Researcher: The target is a DUF7673 domain-containing protein: MITLKASANDIERALHELHELASSGTGSDARHAGNFLLALWDGELNPLNVSEFQYLDPNHMRQALQLFTFLMTTGTSLKKFMSADAIDQVADNLSRLNCQSYTGWDYGNGSSETIVRPAAQTLP

The starting design is an antibody Fv: VH: EVQLVQSGAEVKKPGASVKVSCKASGYTFTGGRIHWVRQAPGQGLEWIGGIEPKDGKTKYRQKFQGRVTMTADTSTSTVYMELSSLRSEDTAVYYCARNGTIRDEDGKLVASFVWGQGTLVTVSS VL: DVQVTQSPSSLSASVGDRVTITCRSSQSSLFSFGHKSLSWYLHKPGKAPQLLIYEASKRASGVPDRFSGSGSGTDFTLTISSLQPEDFATYYCMQGLGEERTFGQGTKVEIK

The two are predicted to dock like this:
């Protein structure tokens, strides 16, 4: 069995900091943290793209791996430690992060500011 | 702006069913779940259940399991709650609600829990 | 089987009073993040409930700073520092963990 050493305080901090990043952050790390938490919540609905997730910043990546290891090795669910309301805030923020303004023929009716598309995939 | 608009009041007899609709606008419909809460006369708020519109998965309070069905229609951005085998105790105002975020005047994200206007369901013989 | 108990069930107060409402949850969670999944709502007859406080202590959009929430373990408090005429209403706490949500029985704040 492979485990990451993490104290209860480390897991506590990971829950708070990953949720804060995912629910209110605006950059690529917020997207990565959001996708990670959604996958832990319901992986069938929200499969994690590991190829993109690997670009989460190192400090939050450590927290993510600590939380993941804790849940996998104890056999518990994120739902024991997070409410649906908290995860809905993550989903809501992620949907905004996946949107950006769109210009082009499909939406150019003289009011292009009302048409958005997913956020650019210009991640590190 | 996020809005949840519910269908109108209903009067039903015991044993019948009622189906209340909740039409969402102002956000990505599949970007979070919608909950149903009711309040009977003289009573407190009671959570009934919730639905994730992205895949139609539901969770109901045990008390309502077997009598309630929630569905979502992504093409119309509408959620439905159907309650069957109605009893007089089911007389209540039924609300749909969504938890999300909104930017305040300073551009900061804060929680915003939006409720429908409520639908009065009256069950009487 | 989460039980959420509010205290008091009702109270009478005057404009300008400091009002304190408490909420106790039977929820058990290993981490404080789960305990802090507690919200406070204001509800007036004929209107939809209004979110006041989420995550135990954060004010929702548009909520005046006279409303504050705090909590430790399973005990939570809503404080209204100076009661205003529009604050006479019924207040509910709501504990959520996982997909379940449980409202307290409510606290009616009435004009003295």
């Amino acid at each position: 069995m492979i485990t990451l050493k993490a104290s209860a305080n480390d897991i506590e901090r990971a829950l708070h900091e990953l949720h804060e990043l995912a629910s209110s952050g605006t950059g690529s790390d917020a997207r990565h943290a959001g996708n990670f938490l959604l996958a832990l919540w319901d992986g069938e609905l929200n499969p994690l793209n590991v190829s993109e997730f690997q670009y989460l910043d190192p400090n939050h990546m450590r927290q993510a791996l600590q939380l993941f290891t804790f849940l996998m090795t104890t056999g518990t669910s994120l739902k024991k430690f997070m409410s649906a309301d908290a995860i809905d805030q993550v989903a809501d923020n992620l949907s905004r992060l996946n949107c950006q303004s769109y210009t082009g023929w499909d939406y150019g009716n003289g009011s292009s500011e009302t048409i958005v598309r997913p956020a650019a995939q210009t991640l590190p | 702006e996020v809005q949840l608009v519910q269908s109108g009041a209903e009067v039903k007899k015991p044993g019948a069913s009622v189906k209340v609709s909740c039409k969402a606008s102002g956000y990505t419909f599949t970007g979070g779940r919608i909950h149903w809460v009711r309040q009977a006369p003289g009573q407190g708020l009671e959570w009934i259940g919730g639905i994730e519109p992205k895949d139609g998965k539901t969770k109901y309070r045990q008390k309502f399991q077997g009598r309630v069905t929630m569905t979502a229609d992504t093409s119309t951005s509408t959620v439905y709650m159907e309650l069957s085998s109605l009893r007089s105790e089911d007389t209540a105002v039924y609300y749909c609600a969504r938890n999300g975020t909104i930017r305040d005047e300073d551009g900061k994200l804060v929680a915003s829990f939006v409720w429908g206007q409520g639908t009065l369901v009256t069950v009487s013989s | 089987d989460v039980q959420v108990t509010q205290s008091p069930s009702s109270l009478s107060a005057s404009v300008g009073d400091r009002v304190t409402i408490t909420c106790r949850s039977s929820q058990s969670s290993l981490f404080s993040f789960g305990h802090k999944s507690l919200s406070w709502y204001l509800h007036k007859p004929g209107k939809a409930p209004q979110l006041l406080i989420y995550e135990a202590s954060k004010r929702a959009s548009g909520v005046p700073d006279r409303f504050s929430g705090s909590g430790s373990g399973t005990d939570f408090t809503l404080t209204i520092s100076s009661l205003q005429p529009e604050d006479f209403a019924t207040y509910y706490c709501m504990q959520g963990l996982g997909e379940e949500r449980t409202f307290g029985q409510g606290t009616k704040v009435e004009i003295k």

How does it sit?

Modeller: All structures and binding outcomes here are computed predictions, not measurements. Numbering runs sequentially along each chain. Light-chain F31 and F33 lie against a mostly helical surface around target L15, F81 and M82, while the light-chain G98 backbone hydrogen-bonds to that of target K79, M82 and A84. The heavy-chain loops face an acidic stretch: target D85, D88 and D92.

Researcher: What does heavy-chain N99F do?

Modeller: Predicted binding is stronger, making this the running best. The asparagine's hydrogen bond to the target D85 backbone goes, and phenylalanine only grazes that residue. However, the pose shifts, adding hydrogen bonds from heavy-chain T101 and R103 to target Q89, so the benefit may be indirect.

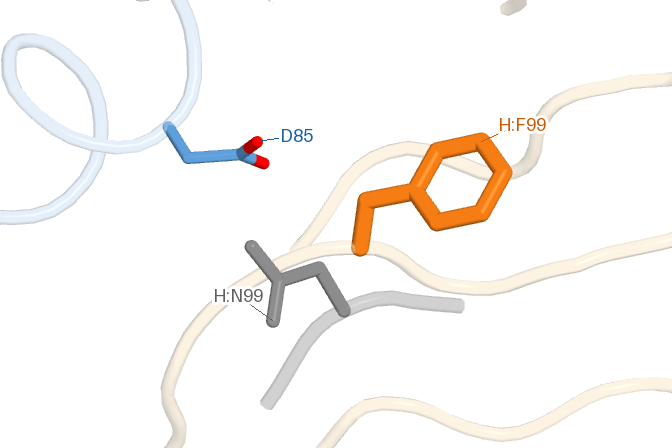
Heavy-chain N99F near target D85, with the old binder overlaid on the new pose, the old side chain gray, the new orange and target residues blue. In every panel, a dashed line is a polar contact in that particular model; the description keeps to bonds found in a majority of the models.

Researcher: And heavy-chain R103E, in the same CDR-H3 loop?

Modeller: Predicted affinity is far lower. Arginine forms a salt bridge with target D92 and hydrogen bonds to the backbone of target S23 and Q89. The variant cannot be placed reliably, but glutamate plausibly suffers repulsion from the acidic stretch.

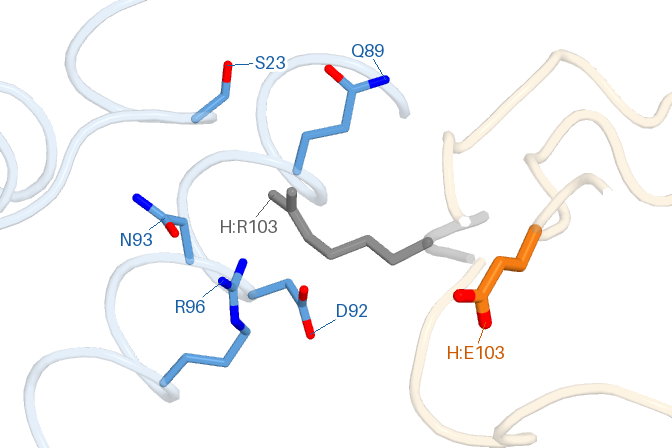
Heavy-chain R103E overlaid on the earlier pose, near target S23, Q89 and D92.

Researcher: What about heavy-chain R33F in CDR-H1?

Modeller: It is expected to hurt. Arginine rests against target A84 and pairs with target D88, whereas phenylalanine scarcely reaches the aspartate. Losing the charge pair is the likely cost.

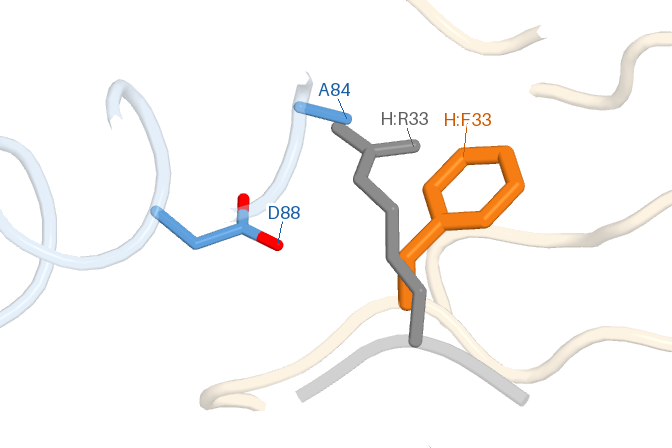
Heavy-chain R33F beside target A84 and D88.

Researcher: How do heavy-chain D55N and L109T fare together?

Modeller: Predicted binding is about the same, so neither is kept. In a shifted pose, the CDR-H2 asparagine gains contact with target L45, while the CDR-H3 threonine loses leucine's contact with target Q89. The effects may cancel, or both may be small.

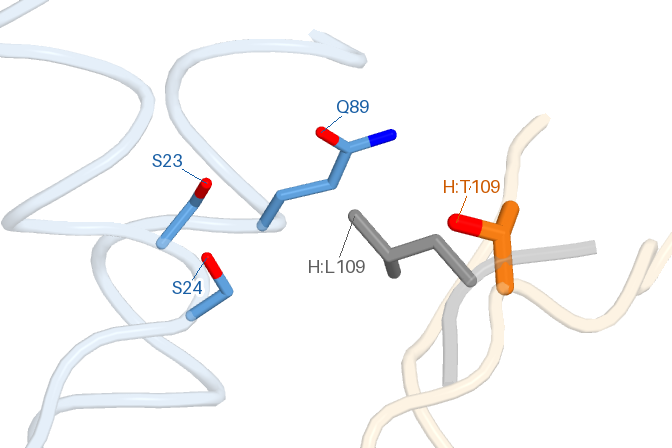
Heavy-chain L109T with target S23, S24 and Q89.

Researcher: What happens with light-chain G98L in CDR-L3?

Modeller: Predicted affinity decreases sharply, and no dependable pose emerges. Glycine lies backbone to backbone with target K79, M82 and A84, an approach that probably leaves no room for a leucine side chain.

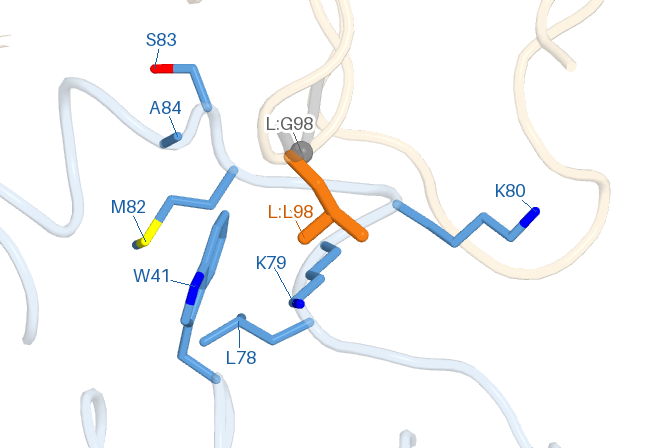
Light-chain G98L overlaid on the earlier pose, near target K79, M82 and A84.

Researcher: And heavy-chain L109Q?

Modeller: Predicted binding is weaker. Glutamine keeps leucine's contact with target Q89 and adds a hydrogen bond to its backbone, but heavy-chain T101 and R103 lose their bonds to that residue. The new bond may come at its neighbours' expense.

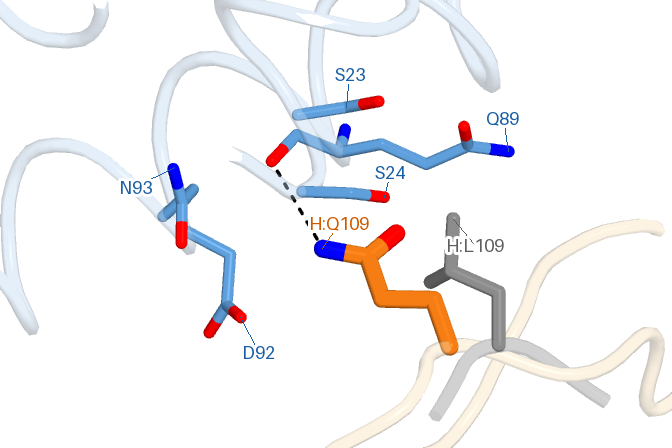
Heavy-chain L109Q near target Q89, D92 and N93.

Researcher: What about light-chain S32D with L97Q?

Modeller: The pair is predicted to be harmful. The pose shifts, and the CDR-L1 aspartate bonds through its backbone to target E12, which serine only brushes in the running best. In CDR-L3, leucine lies across target K80, F81 and M82, but glutamine holds only the lysine. Lost hydrophobic contact or neighbouring negative charges could be responsible.

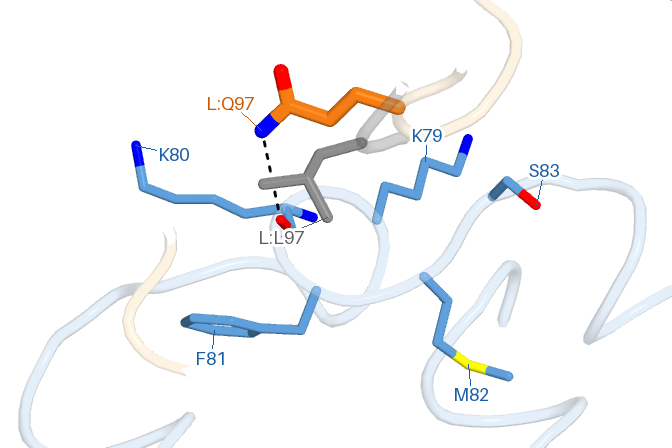
Light-chain L97Q beside target K80, F81 and M82.

Researcher: How about heavy-chain D55N with G100R?

Modeller: Predicted affinity increases, and both join heavy-chain N99F in the running best. The pose shifts and asparagine meets target L45. Where glycine hardly reaches target D85, the CDR-H3 arginine forms salt bridges with target D85 and D92. Positive charge suits that surface, though this design alone cannot divide the credit.

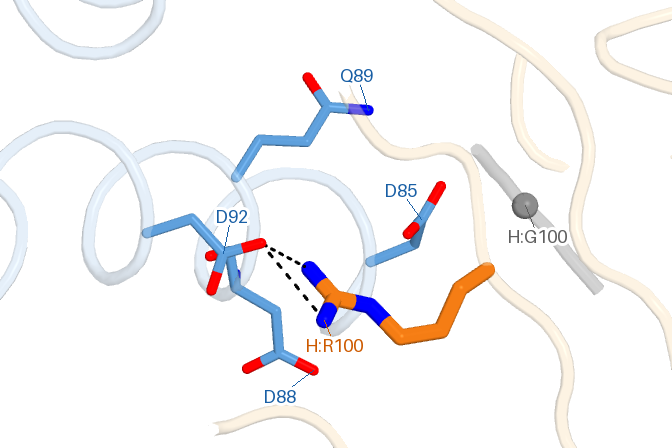
Heavy-chain G100R with target D85, D88, Q89 and D92.

Researcher: What does heavy-chain R33W do on that background?

Modeller: Predicted affinity is lower. Tryptophan only skims target A84 and D88, and arginine's salt bridge is gone. As with phenylalanine, aromatic bulk seems a poor substitute for charge.

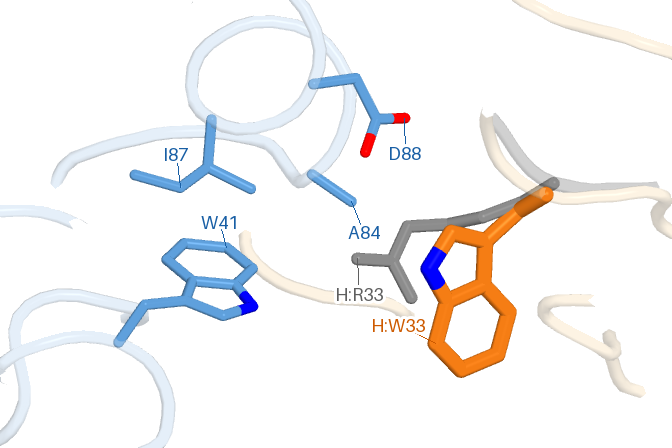
Heavy-chain R33W near target W41, A84 and D88.

Researcher: And heavy-chain R100S?

Modeller: Predicted binding is much weaker. Serine makes no lasting contact, the bridges to target D85 and D92 vanish, and the pose moves. Since heavy-chain N55 is still present, this points to the arginine as the important half of the earlier pair.

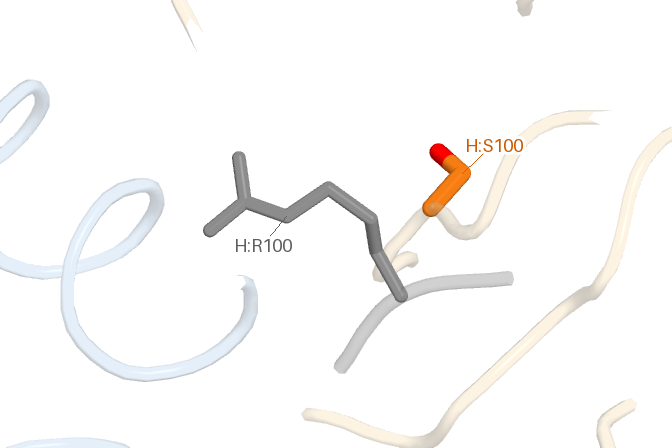
Heavy-chain R100S, with the old binder overlaid on the new pose and no target residue close enough to draw.

Researcher: What about light-chain S37N in CDR-L1?

Modeller: It is predicted to be harmless, with no clear gain, and is not kept. Asparagine turns serine's glancing contact with target S83 into packing and a hydrogen bond. Such a bond may only repay the cost of taking polar groups out of water.

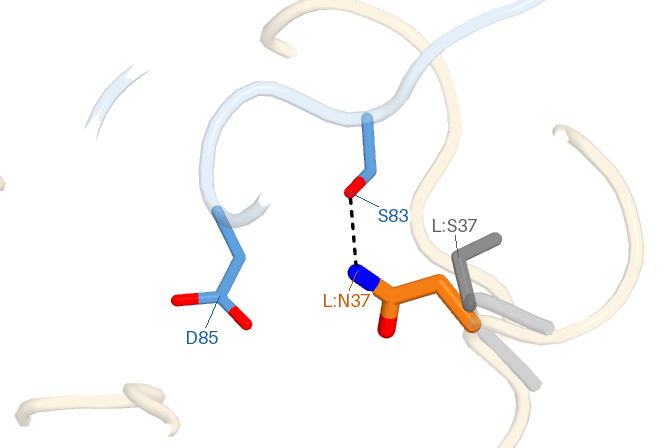
Light-chain S37N beside target S83 and D85.

Researcher: How does heavy-chain G31T in CDR-H1 fare?

Modeller: This replacement is expected to help, and it enters the running best. Glycine and threonine both make only marginal contact with target D92, so the contacts do not explain the gain.

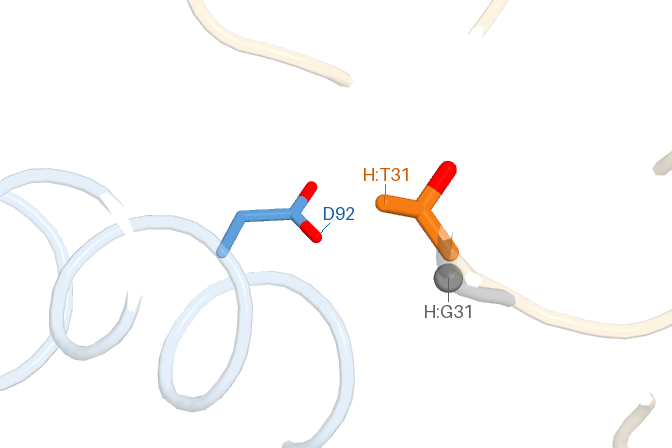
Heavy-chain G31T near target D92.

Researcher: What about heavy-chain G32N with light-chain E99D?

Modeller: Predicted affinity decreases greatly. The CDR-H1 asparagine loses glycine's faint contact with target D88. The shorter CDR-L3 acid keeps the salt bridge to target K79 but no longer rests against target W41. Reach may matter there, or the heavy-chain loop may need glycine's flexibility; the effects are not separated.

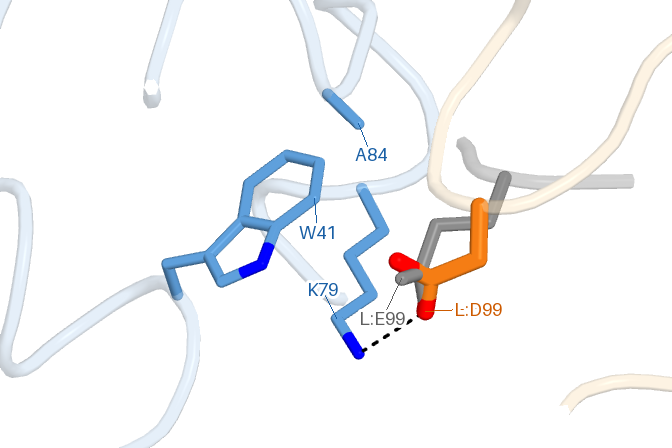
Light-chain E99D with target W41, K79 and A84.

Researcher: And heavy-chain R100G with light-chain R101H?

Modeller: Together they are expected to hurt badly. Glycine gives up the salt bridges to target D85 and D92, and the CDR-L3 histidine loses slight contacts with target A84 and D85. The serine design suggests that removing heavy-chain R100 could be enough, though histidine may contribute.

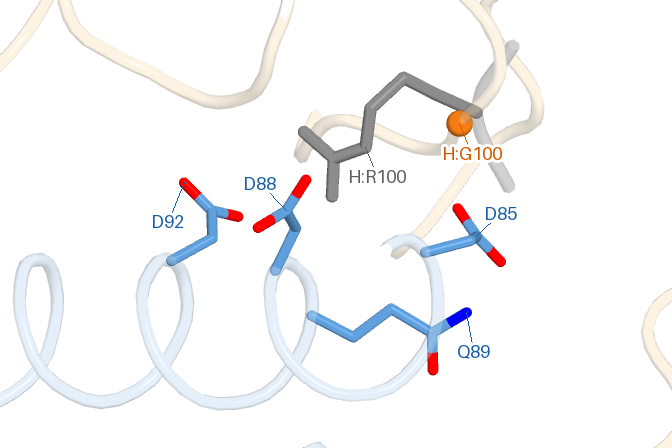
Heavy-chain R100G near target D85 and D92.

Researcher: What does heavy-chain K54H do in CDR-H2?

Modeller: Predicted binding is weaker. Lysine just brushes target A91, and histidine has no consistent partner. So small a contact explains little, although less positive charge near an acidic surface could matter.

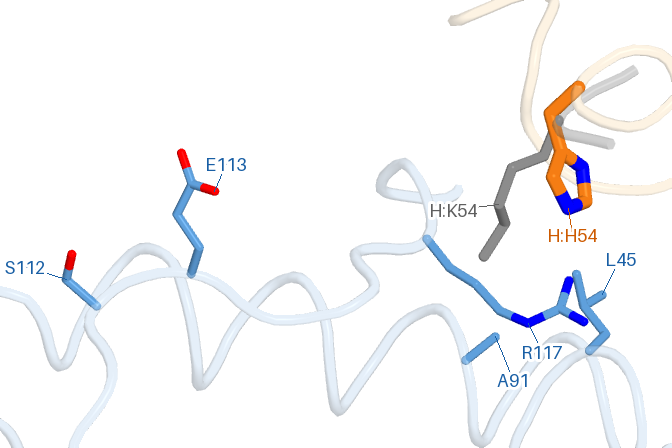
Heavy-chain K54H with target L45, A91 and E113.

Researcher: How about heavy-chain N55M with R103S?

Modeller: Predicted affinity is much lower. Methionine sits more closely against target L45 than asparagine does, but serine loses arginine's hydrogen bond to the target S23 backbone and its contact with target S24. That echoes the glutamate design, without clearing methionine of a role.

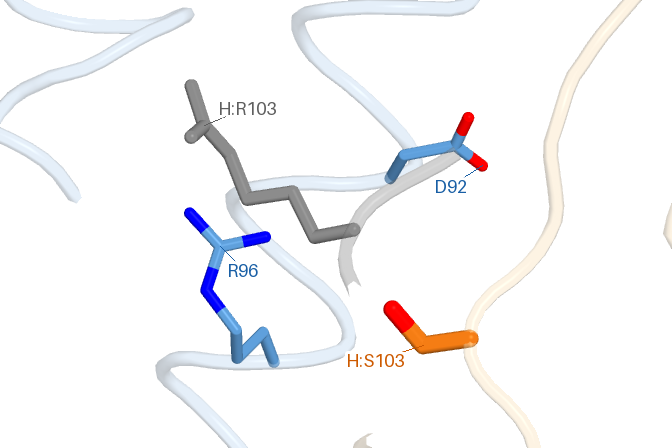
Heavy-chain R103S near target D92 and R96, with the old binder overlaid on the new pose.

Researcher: And heavy-chain R33W, now with heavy-chain T31 present?

Modeller: It is again predicted to be harmful. Packing against target A84 and the salt bridge to target D88 give way to glancing contacts, which again suggests a need for charge.

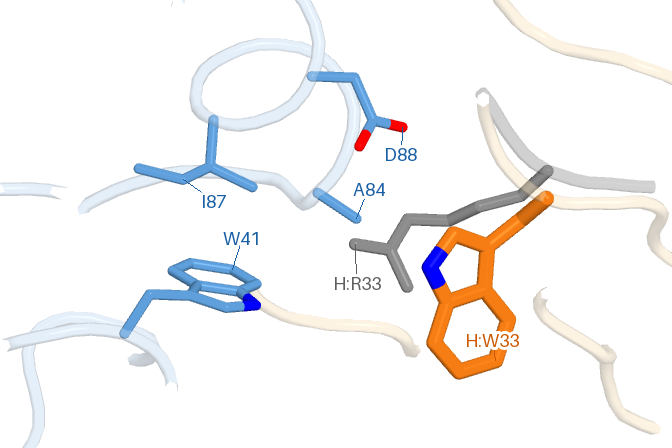
Heavy-chain R33W beside target A84, I87 and D88.

Researcher: Which design is best overall?

Modeller: The one carrying heavy-chain G31T, D55N, N99F and G100R. Its predicted binding is far stronger than the starting design's, and its interface is modelled with confidence: VH: EVQLVQSGAEVKKPGASVKVSCKASGYTFTTGRIHWVRQAPGQGLEWIGGIEPKNGKTKYRQKFQGRVTMTADTSTSTVYMELSSLRSEDTAVYYCARFRTIRDEDGKLVASFVWGQGTLVTVSS VL: DVQVTQSPSSLSASVGDRVTITCRSSQSSLFSFGHKSLSWYLHKPGKAPQLLIYEASKRASGVPDRFSGSGSGTDFTLTISSLQPEDFATYYCMQGLGEERTFGQGTKVEIK

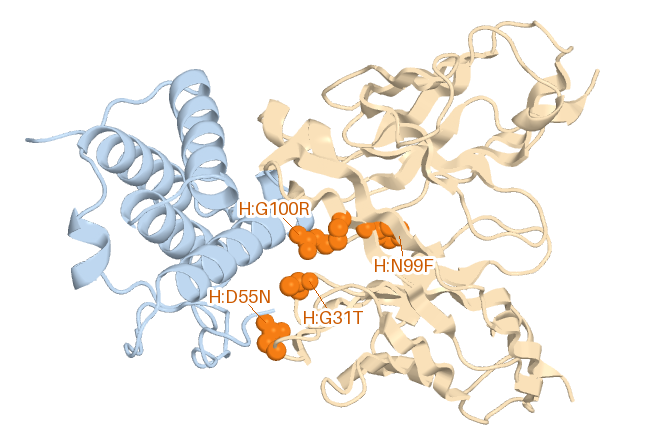
The whole final complex, with the target pale blue, the binder pale orange and side chains that differ from the start as orange spheres.

Researcher: What does this target want from a binder?

Modeller: The predictions favor heavy-chain arginines: R100 for target D85 and D92, R33 for target D88, and R103 by target S23 and S24. Heavy-chain T101 adds hydrogen bonds to target D85 and Q89. Heavy-chain F99 and T31 are also favored, despite little direct contact.

On the light-chain side, they favor glycine at 98 for a close backbone approach. Hydrophobic light-chain L97 and the long acid E99 look preferable too, though that evidence comes from paired replacements. Aromatic light-chain F31 and F33 cover the patch around target L15, F81 and M82, but no design varies them.

The predictions argue against bulk at light-chain 98, aromatics at heavy-chain 33, and removing or reversing positive charge near the acidic stretch. An added hydrogen bond is not enough by itself to raise predicted affinity, especially when neighbouring bonds are lost.